# A minibinder for a DUF2383 protein, change by change

The surface this binder covers is mostly helical, with hydrophobic side chains lying beside polar and charged ones. It belongs to a DUF2383 domain-containing protein from Gammaproteobacteria and faces two helices of a 68-residue minibinder.

Target sequence: MSETACFLHDLIQISRDGTEFYEEAARTVSDKKLSRVFTDMAKAKTTLADNLLVELKPGTKPGAKSIDLVSDVVQTYAGIGRGFKAVNSAHITAMEQSETQIQGSLQKVVMDRDNSFVIRVLAKQYVHTAENLKAELRSRKRSLA

Starting binder: SERKQRLMDDLEEAIAKIIIDAFNRAREHARRNGVVFDDAAREIVADALRELRAALLTGARRFVEVVS

Every structure and every shift in binding here is a computational prediction, unconfirmed by measurement. Each design modifies the running best, initially the starting binder. Changed residues are always the binder's, and their partners the target's.

## I20V and R42H

Ile20, in the binder's first helix, packs against the target's Val118, Val121 and Leu122. Arg42, in the second, forms a salt bridge with Asp50 but lies near the like-charged Arg16. What do a shorter hydrophobe and a histidine do?

Predicted affinity decreases sharply, and no reliable binding pose emerges. Valine may underfill the hydrophobic patch, while mostly neutral histidine probably gives up the salt bridge.

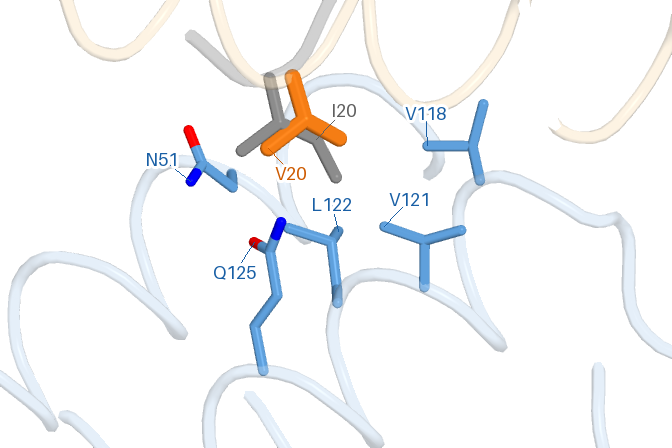
I20V near the target's Val118, Val121 and Leu122, with the old side chain gray, the new one orange and target residues blue. Here and below, any dashes link polar atoms that lie close in one sampled model; the text goes by what most predictions agree on, which may be fewer bonds.

## A16E and E43D

Ala16, in the first helix, sits against the target's Phe117, Val118 and Val121; Glu43 has no lasting partner. How do these acidic replacements fare?

The predicted loss is large, and placement becomes uncertain. Burying a carboxylate among hydrophobic groups is costly, making A16E the likelier cause.

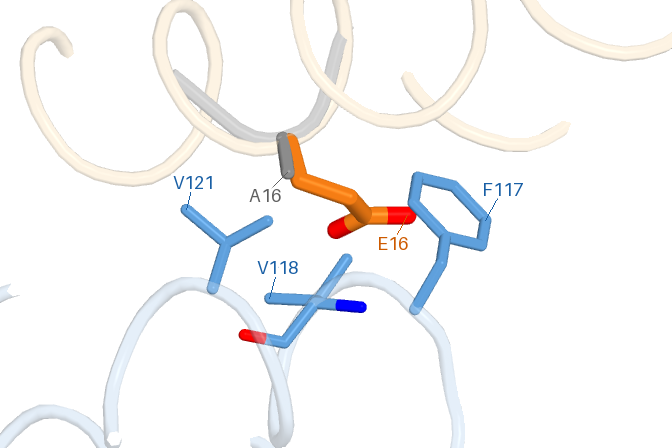
A16E, overlaid on the earlier pose, near the target's Phe117, Val118 and Val121.

## E12V, I15K, K17S and F23E

Along the first helix, Glu12 and Ile15 touch the target's Phe117, Lys17 grazes Val121 and Gln125, and Phe23 rests on Asp50, Asn51 and Val54. What follows from redistributing the charges?

This design is expected to be a much weaker binder and has no dependable pose. Lys15 may suit the aromatic ring less well, and Asp50 may repel Glu23.

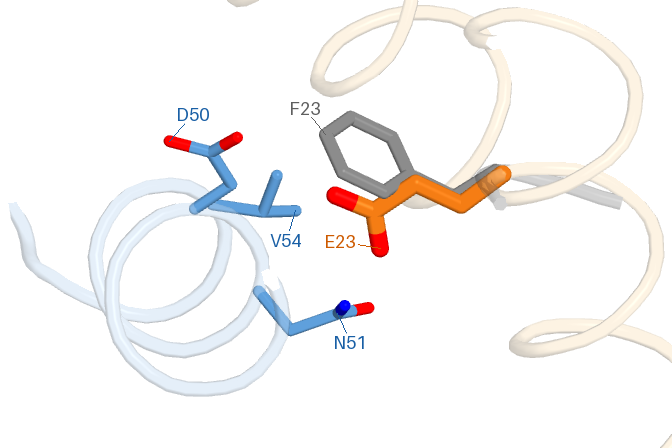
F23E, overlaid on the earlier pose, near the target's Asp50, Asn51 and Val54.

## R42Y and R53H

Both arginines project from the second helix: Arg42 pairs with the target's Asp50, while Arg53 pairs with Glu55 and touches Phe117 and Val118. Can rings do their work?

Predicted affinity decreases steeply, leaving the complex ill defined. Giving up two salt bridges together is a plausible explanation.

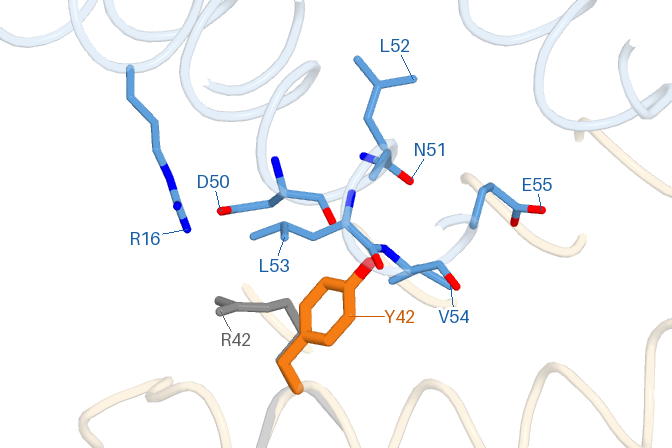
R42Y, overlaid on the earlier pose, with the target's Arg16 and Asp50 through Glu55.

## S1D, F23Q, E43Q and L57S

Phe23 covers the target's Asp50, Asn51 and Val54, and second-helix Leu57 touches Phe117. Ser1 and Glu43 lack steady partners. What does a more polar surface bring?

It brings a predicted loss. Gln23 still packs on Asn51 and Val54 and hydrogen-bonds to Asp50's backbone, but Ser57 makes no steady contact, and the binder's Arg27 loses its bond to the target's Thr46 backbone. Uncovering part of Phe117 may contribute.

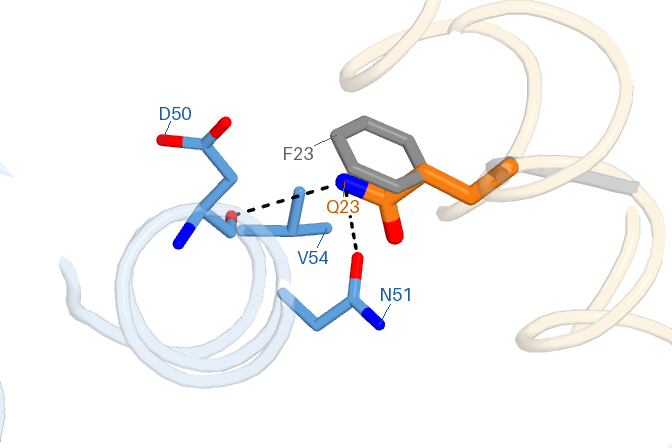
F23Q beside the target's Asp50, Asn51 and Val54.

## A14P, F23R, N24T and L57R

Ala14 lies within the first helix, without a target contact. Phe23 and Asn24 both meet the target's Asn51, the latter through a hydrogen bond, and Leu57 meets Phe117. How does this combination behave?

The predicted loss is severe, with no trustworthy pose. Proline lacks the backbone NH that a helix needs, so it may distort the main binding helix, although the other changes cannot be excluded.

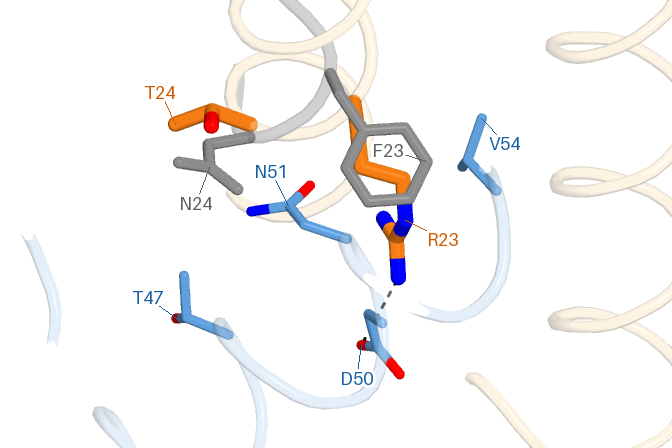
F23R and N24T near the target's Thr47, Asp50, Asn51 and Val54.

## A16S and A46Y

Ala16 faces the target's Phe117, Val118 and Val121, while Ala46, in the second helix, faces Val54. Is there a use for a hydroxyl at one site and a ring at the other?

Much weaker binding is expected, and the binder finds no clear position. Both alanines probably allow close approach, which serine's polarity or tyrosine's bulk could spoil.

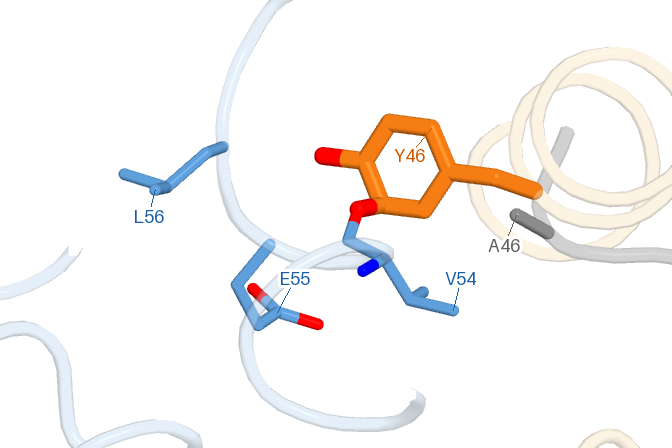
A46Y near the target's Val54, Glu55 and Leu56.

## E12Y, I20M, N24L and R42D

Glu12 touches the target's Phe117, Ile20 packs on Val118, Val121 and Leu122, Asn24 bonds to Asn51, and Arg42 pairs with Asp50. What about added hydrophobicity and a reversed charge?

Predicted affinity decreases greatly, without a credible pose. Leucine's side chain cannot hydrogen-bond, and any attraction of Asp42 to the target's Arg16 may be outweighed by repulsion from Asp50.

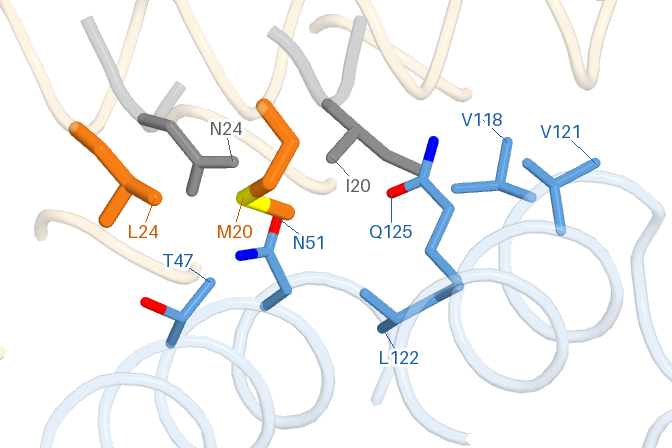
I20M and N24L, overlaid on the earlier pose, near the target's Asn51, Val118, Val121 and Leu122.

## E12N, A16V, I20T and F23M

These positions form a stripe along the first helix, running from the target's Phe117 past Val118 and Val121 to Val54. How does the reshaped stripe fit?

A large predicted loss results, and the docking is uncertain. Valine may crowd position 16 while threonine removes hydrophobic surface at 20; neither favors a helix as much as the residue it replaces.

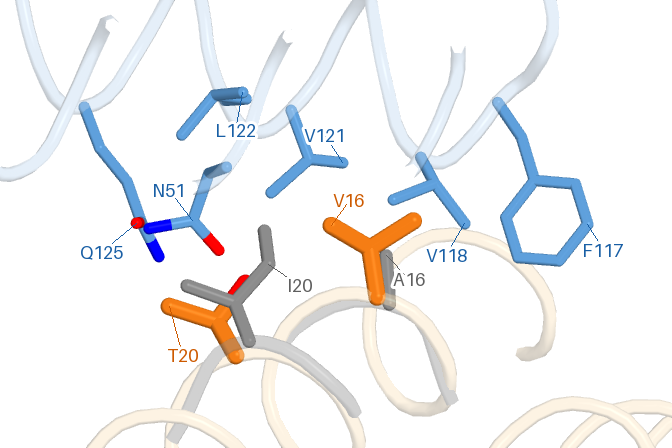
I20T and A16V, overlaid on the earlier pose, near the target's Phe117, Val118, Val121 and Leu122.

## F23N and N24Q

Phe23 lies across the target's Asp50, Asn51 and Val54, and Asn24 hydrogen-bonds to Asn51. How does this pair of amides compare?

The design is expected to be a weaker binder. Asn23 bonds to Asn51 and the Asp50 backbone but misses Val54, and Gln24 has no steady partner. The binder's Ile20 trades Val118 and Val121 for Asn51, while its Ala46 and Leu49 pick up the target's Leu53 and Val54. The binder appears to shift, and the new contacts may not repay the lost packing.

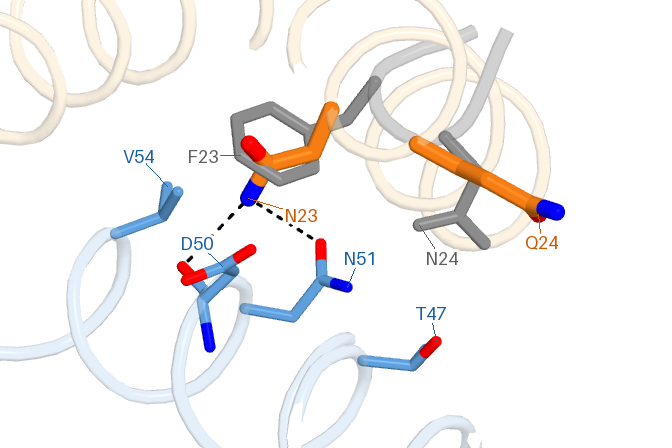
F23N and N24Q beside the target's Thr47, Asp50, Asn51 and Val54.

## F23R and R31E

Phe23 packs on the target's Asp50, Asn51 and Val54; Arg31, later in the same helix, has no steady partner. What happens when both change?

Predicted affinity increases, and this design becomes the running best. Arg23 packs on Asn51 and Val54, hydrogen-bonds to Asn51 and forms a salt bridge with Glu55, which the binder's Arg53 relinquishes. Glu31 makes no steady contact. A long stem with a polar tip plausibly suits this mixed surface, though Glu31 could also matter. The earlier loss involving F23R may therefore reflect its companions.

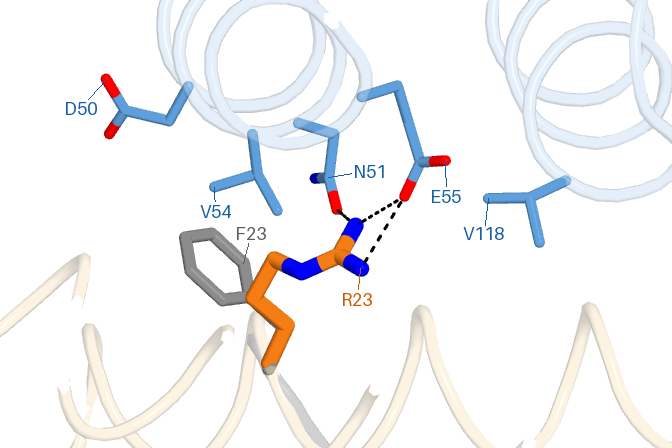
F23R among the target's Asp50, Asn51, Val54, Glu55 and Val118.

## I20F, N24D, R27F and A46F

With Arg23 and Glu31 carried forward, Ile20 still meets the target's Val118, Val121 and Leu122, and Ala46 meets Val54. Asn24 bonds to Asn51, and first-helix Arg27 engages Thr47 and Asp50. What do three rings and an acid offer?

The predicted loss is large, with no settled pose. The rings may crowd positions 20 and 46, and Phe27 cannot reproduce arginine's polar bonds.

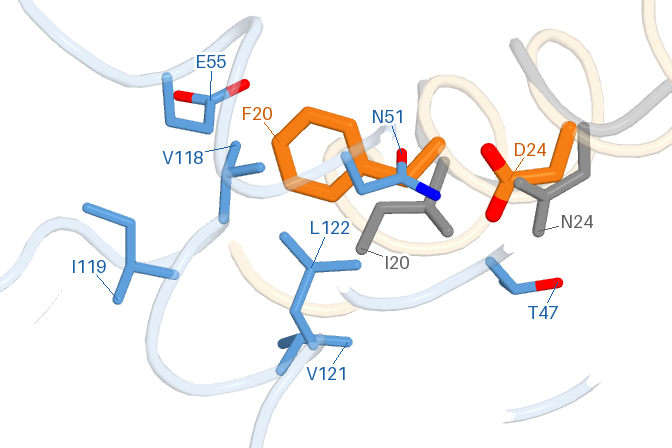
I20F and N24D, overlaid on the earlier pose, near the target's Asn51, Val118, Val121 and Leu122.

## E12Y, A16G, R23Y and R50G

Glu12 and Ala16 touch the target's Phe117, Arg23 engages Asn51, Val54 and Glu55, and second-helix Arg50 bonds to Val54's backbone. How do two tyrosines and two glycines perform?

Far weaker binding is expected, and no pose is convincing. Glycines may loosen both helices while removing side-chain contacts, and tyrosine cannot keep the salt bridge to Glu55.

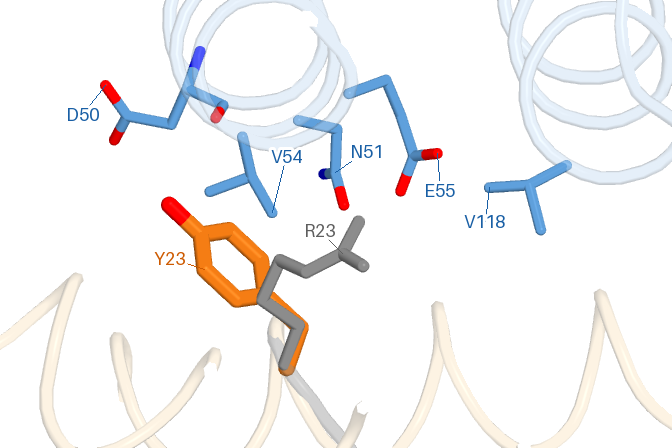
R23Y, overlaid on the earlier pose, near the target's Asn51, Val54 and Glu55.

## A26L, V35L, R53A and R61K

Of these, only Arg53 steadily touches the target, now at Val118. Ala26 and Arg61 are helical, and Val35 lies in the connecting loop. What is the effect of changes mostly outside the interface?

Predicted affinity decreases sharply, although a pose remains. None of the new residues holds a target contact, the binder's Arg27 loses its bond to Thr47, and packing around Phe117 rearranges. These differences hardly explain so large a drop; the leucines might disturb the binder's own fold.

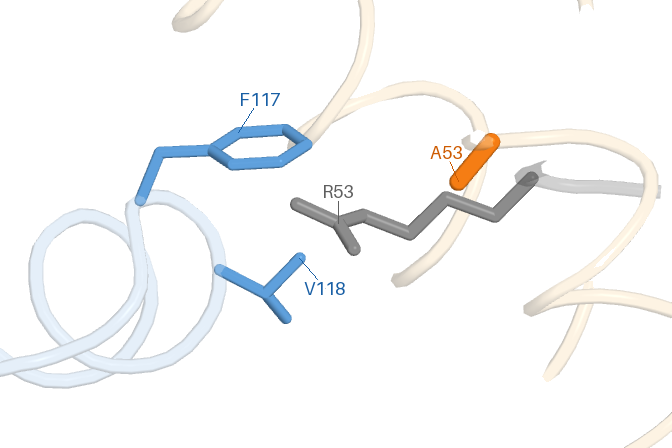
R53A near the target's Phe117 and Val118.

## L7A, D10E, R23Q and V35E

Arg23 contacts the target's Asn51, Val54 and Glu55. Leu7 and Asp10 in the first helix, and Val35 in the loop, have no steady partners. Where does this set lead?

It yields a predicted gain and becomes the running best. Gln23 keeps the packing on Asn51 and Val54 and hydrogen-bonds to Glu55; the other three remain without contacts. The binder's Ile15 and Ile19 gain contacts with the target's Phe117 and Val118, while its Asp9 and Glu13 leave Phe117 and its Arg27 loses the Asp50 salt bridge. Better hydrophobic seating may help, but no single change can claim the gain, especially as Gln23 also appeared in a predicted loss.

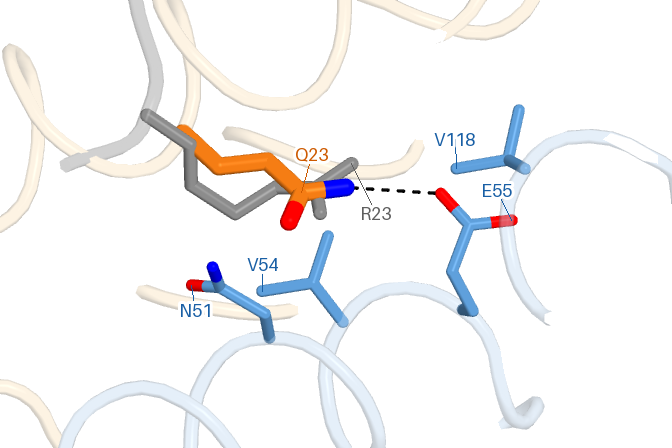
R23Q among the target's Asn51, Val54, Glu55 and Val118.

## E13R, A16L, R42K and E43Q

With those four changes kept, Glu13 pairs with the target's Lys124 and Ala16 faces Phe117, Val118 and Val121. Arg42 pairs with Asp50 and packs on Leu53 and Val54, and Glu43 touches Pro58. How do these replacements compare?

The predicted loss is large, and the pose becomes unreliable. Arg13 would confront Lys124 with like charge, and leucine may be too bulky for position 16.

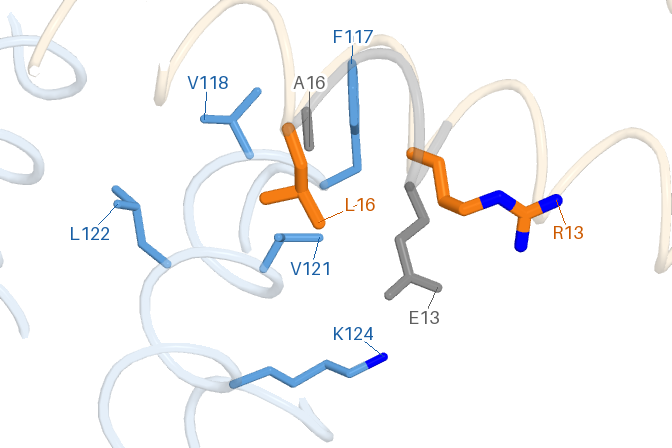
A16L and E13R, overlaid on the earlier pose, near the target's Phe117, Val118, Val121 and Lys124.

## E12N, A16F, I19G and I20K

All four first-helix residues pack on the target patch formed by Phe117, Val118, Val121 and Leu122. What happens when their sizes and charges are reshuffled?

The design is expected to be a much weaker binder, with no secure placement. Phe16 probably crowds the patch, Gly19 withdraws packing, and Lys20 risks burying a charge.

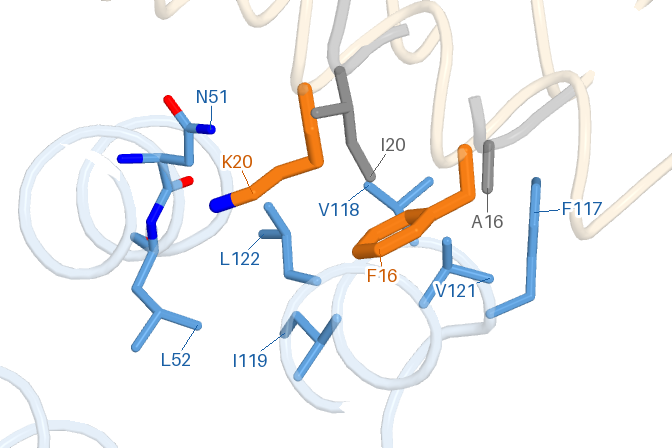
I20K and A16F, overlaid on the earlier pose, near the target's Phe117, Val118, Val121 and Leu122.

## What this target favors

The best design overall carries L7A, D10E, F23Q, R31E and V35E relative to the start. Its interface is modelled with confidence, and it is expected to be a much stronger binder than the starting design.

Final binder: SERKQRAMDELEEAIAKIIIDAQNRAREHAERNGEVFDDAAREIVADALRELRAALLTGARRFVEVVS

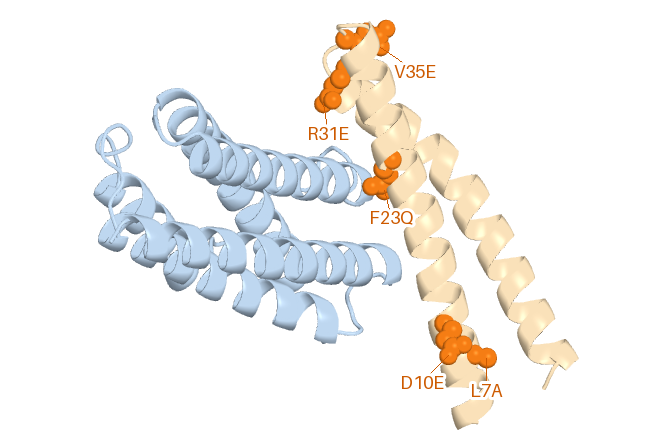
The final complex, with the target pale blue, the binder pale orange and side chains differing from the start as orange spheres.

The predictions favor close hydrophobic packing on the target's Phe117, Val118, Val121 and Leu122. The binder supplies it through small Ala16 and branched Ile20, flanked by Glu12, Ile15, Ile19 and Leu57. Every design replacing Ala16 or Ile20 shows a large predicted loss, though always alongside other changes.

Around the target's Asn51, Val54 and Glu55, the favored designs have glutamine or arginine at binder position 23, long enough to pack and still offer a polar tip, with Asn24 bonding to Asn51 and small Ala46 against Val54.

The predictions also favor keeping complementary charges: the binder's Arg42 and Arg53 meet the target's Asp50 and Glu55, and its Asp9 and Glu13 meet Arg113 and Lys124. The binder's Arg27 adds hydrogen bonds to Thr47 and Asn51. They argue against bulk at the two contacting alanines, charge or polarity in the middle of the hydrophobic patch, and proline or glycine within the binding helices.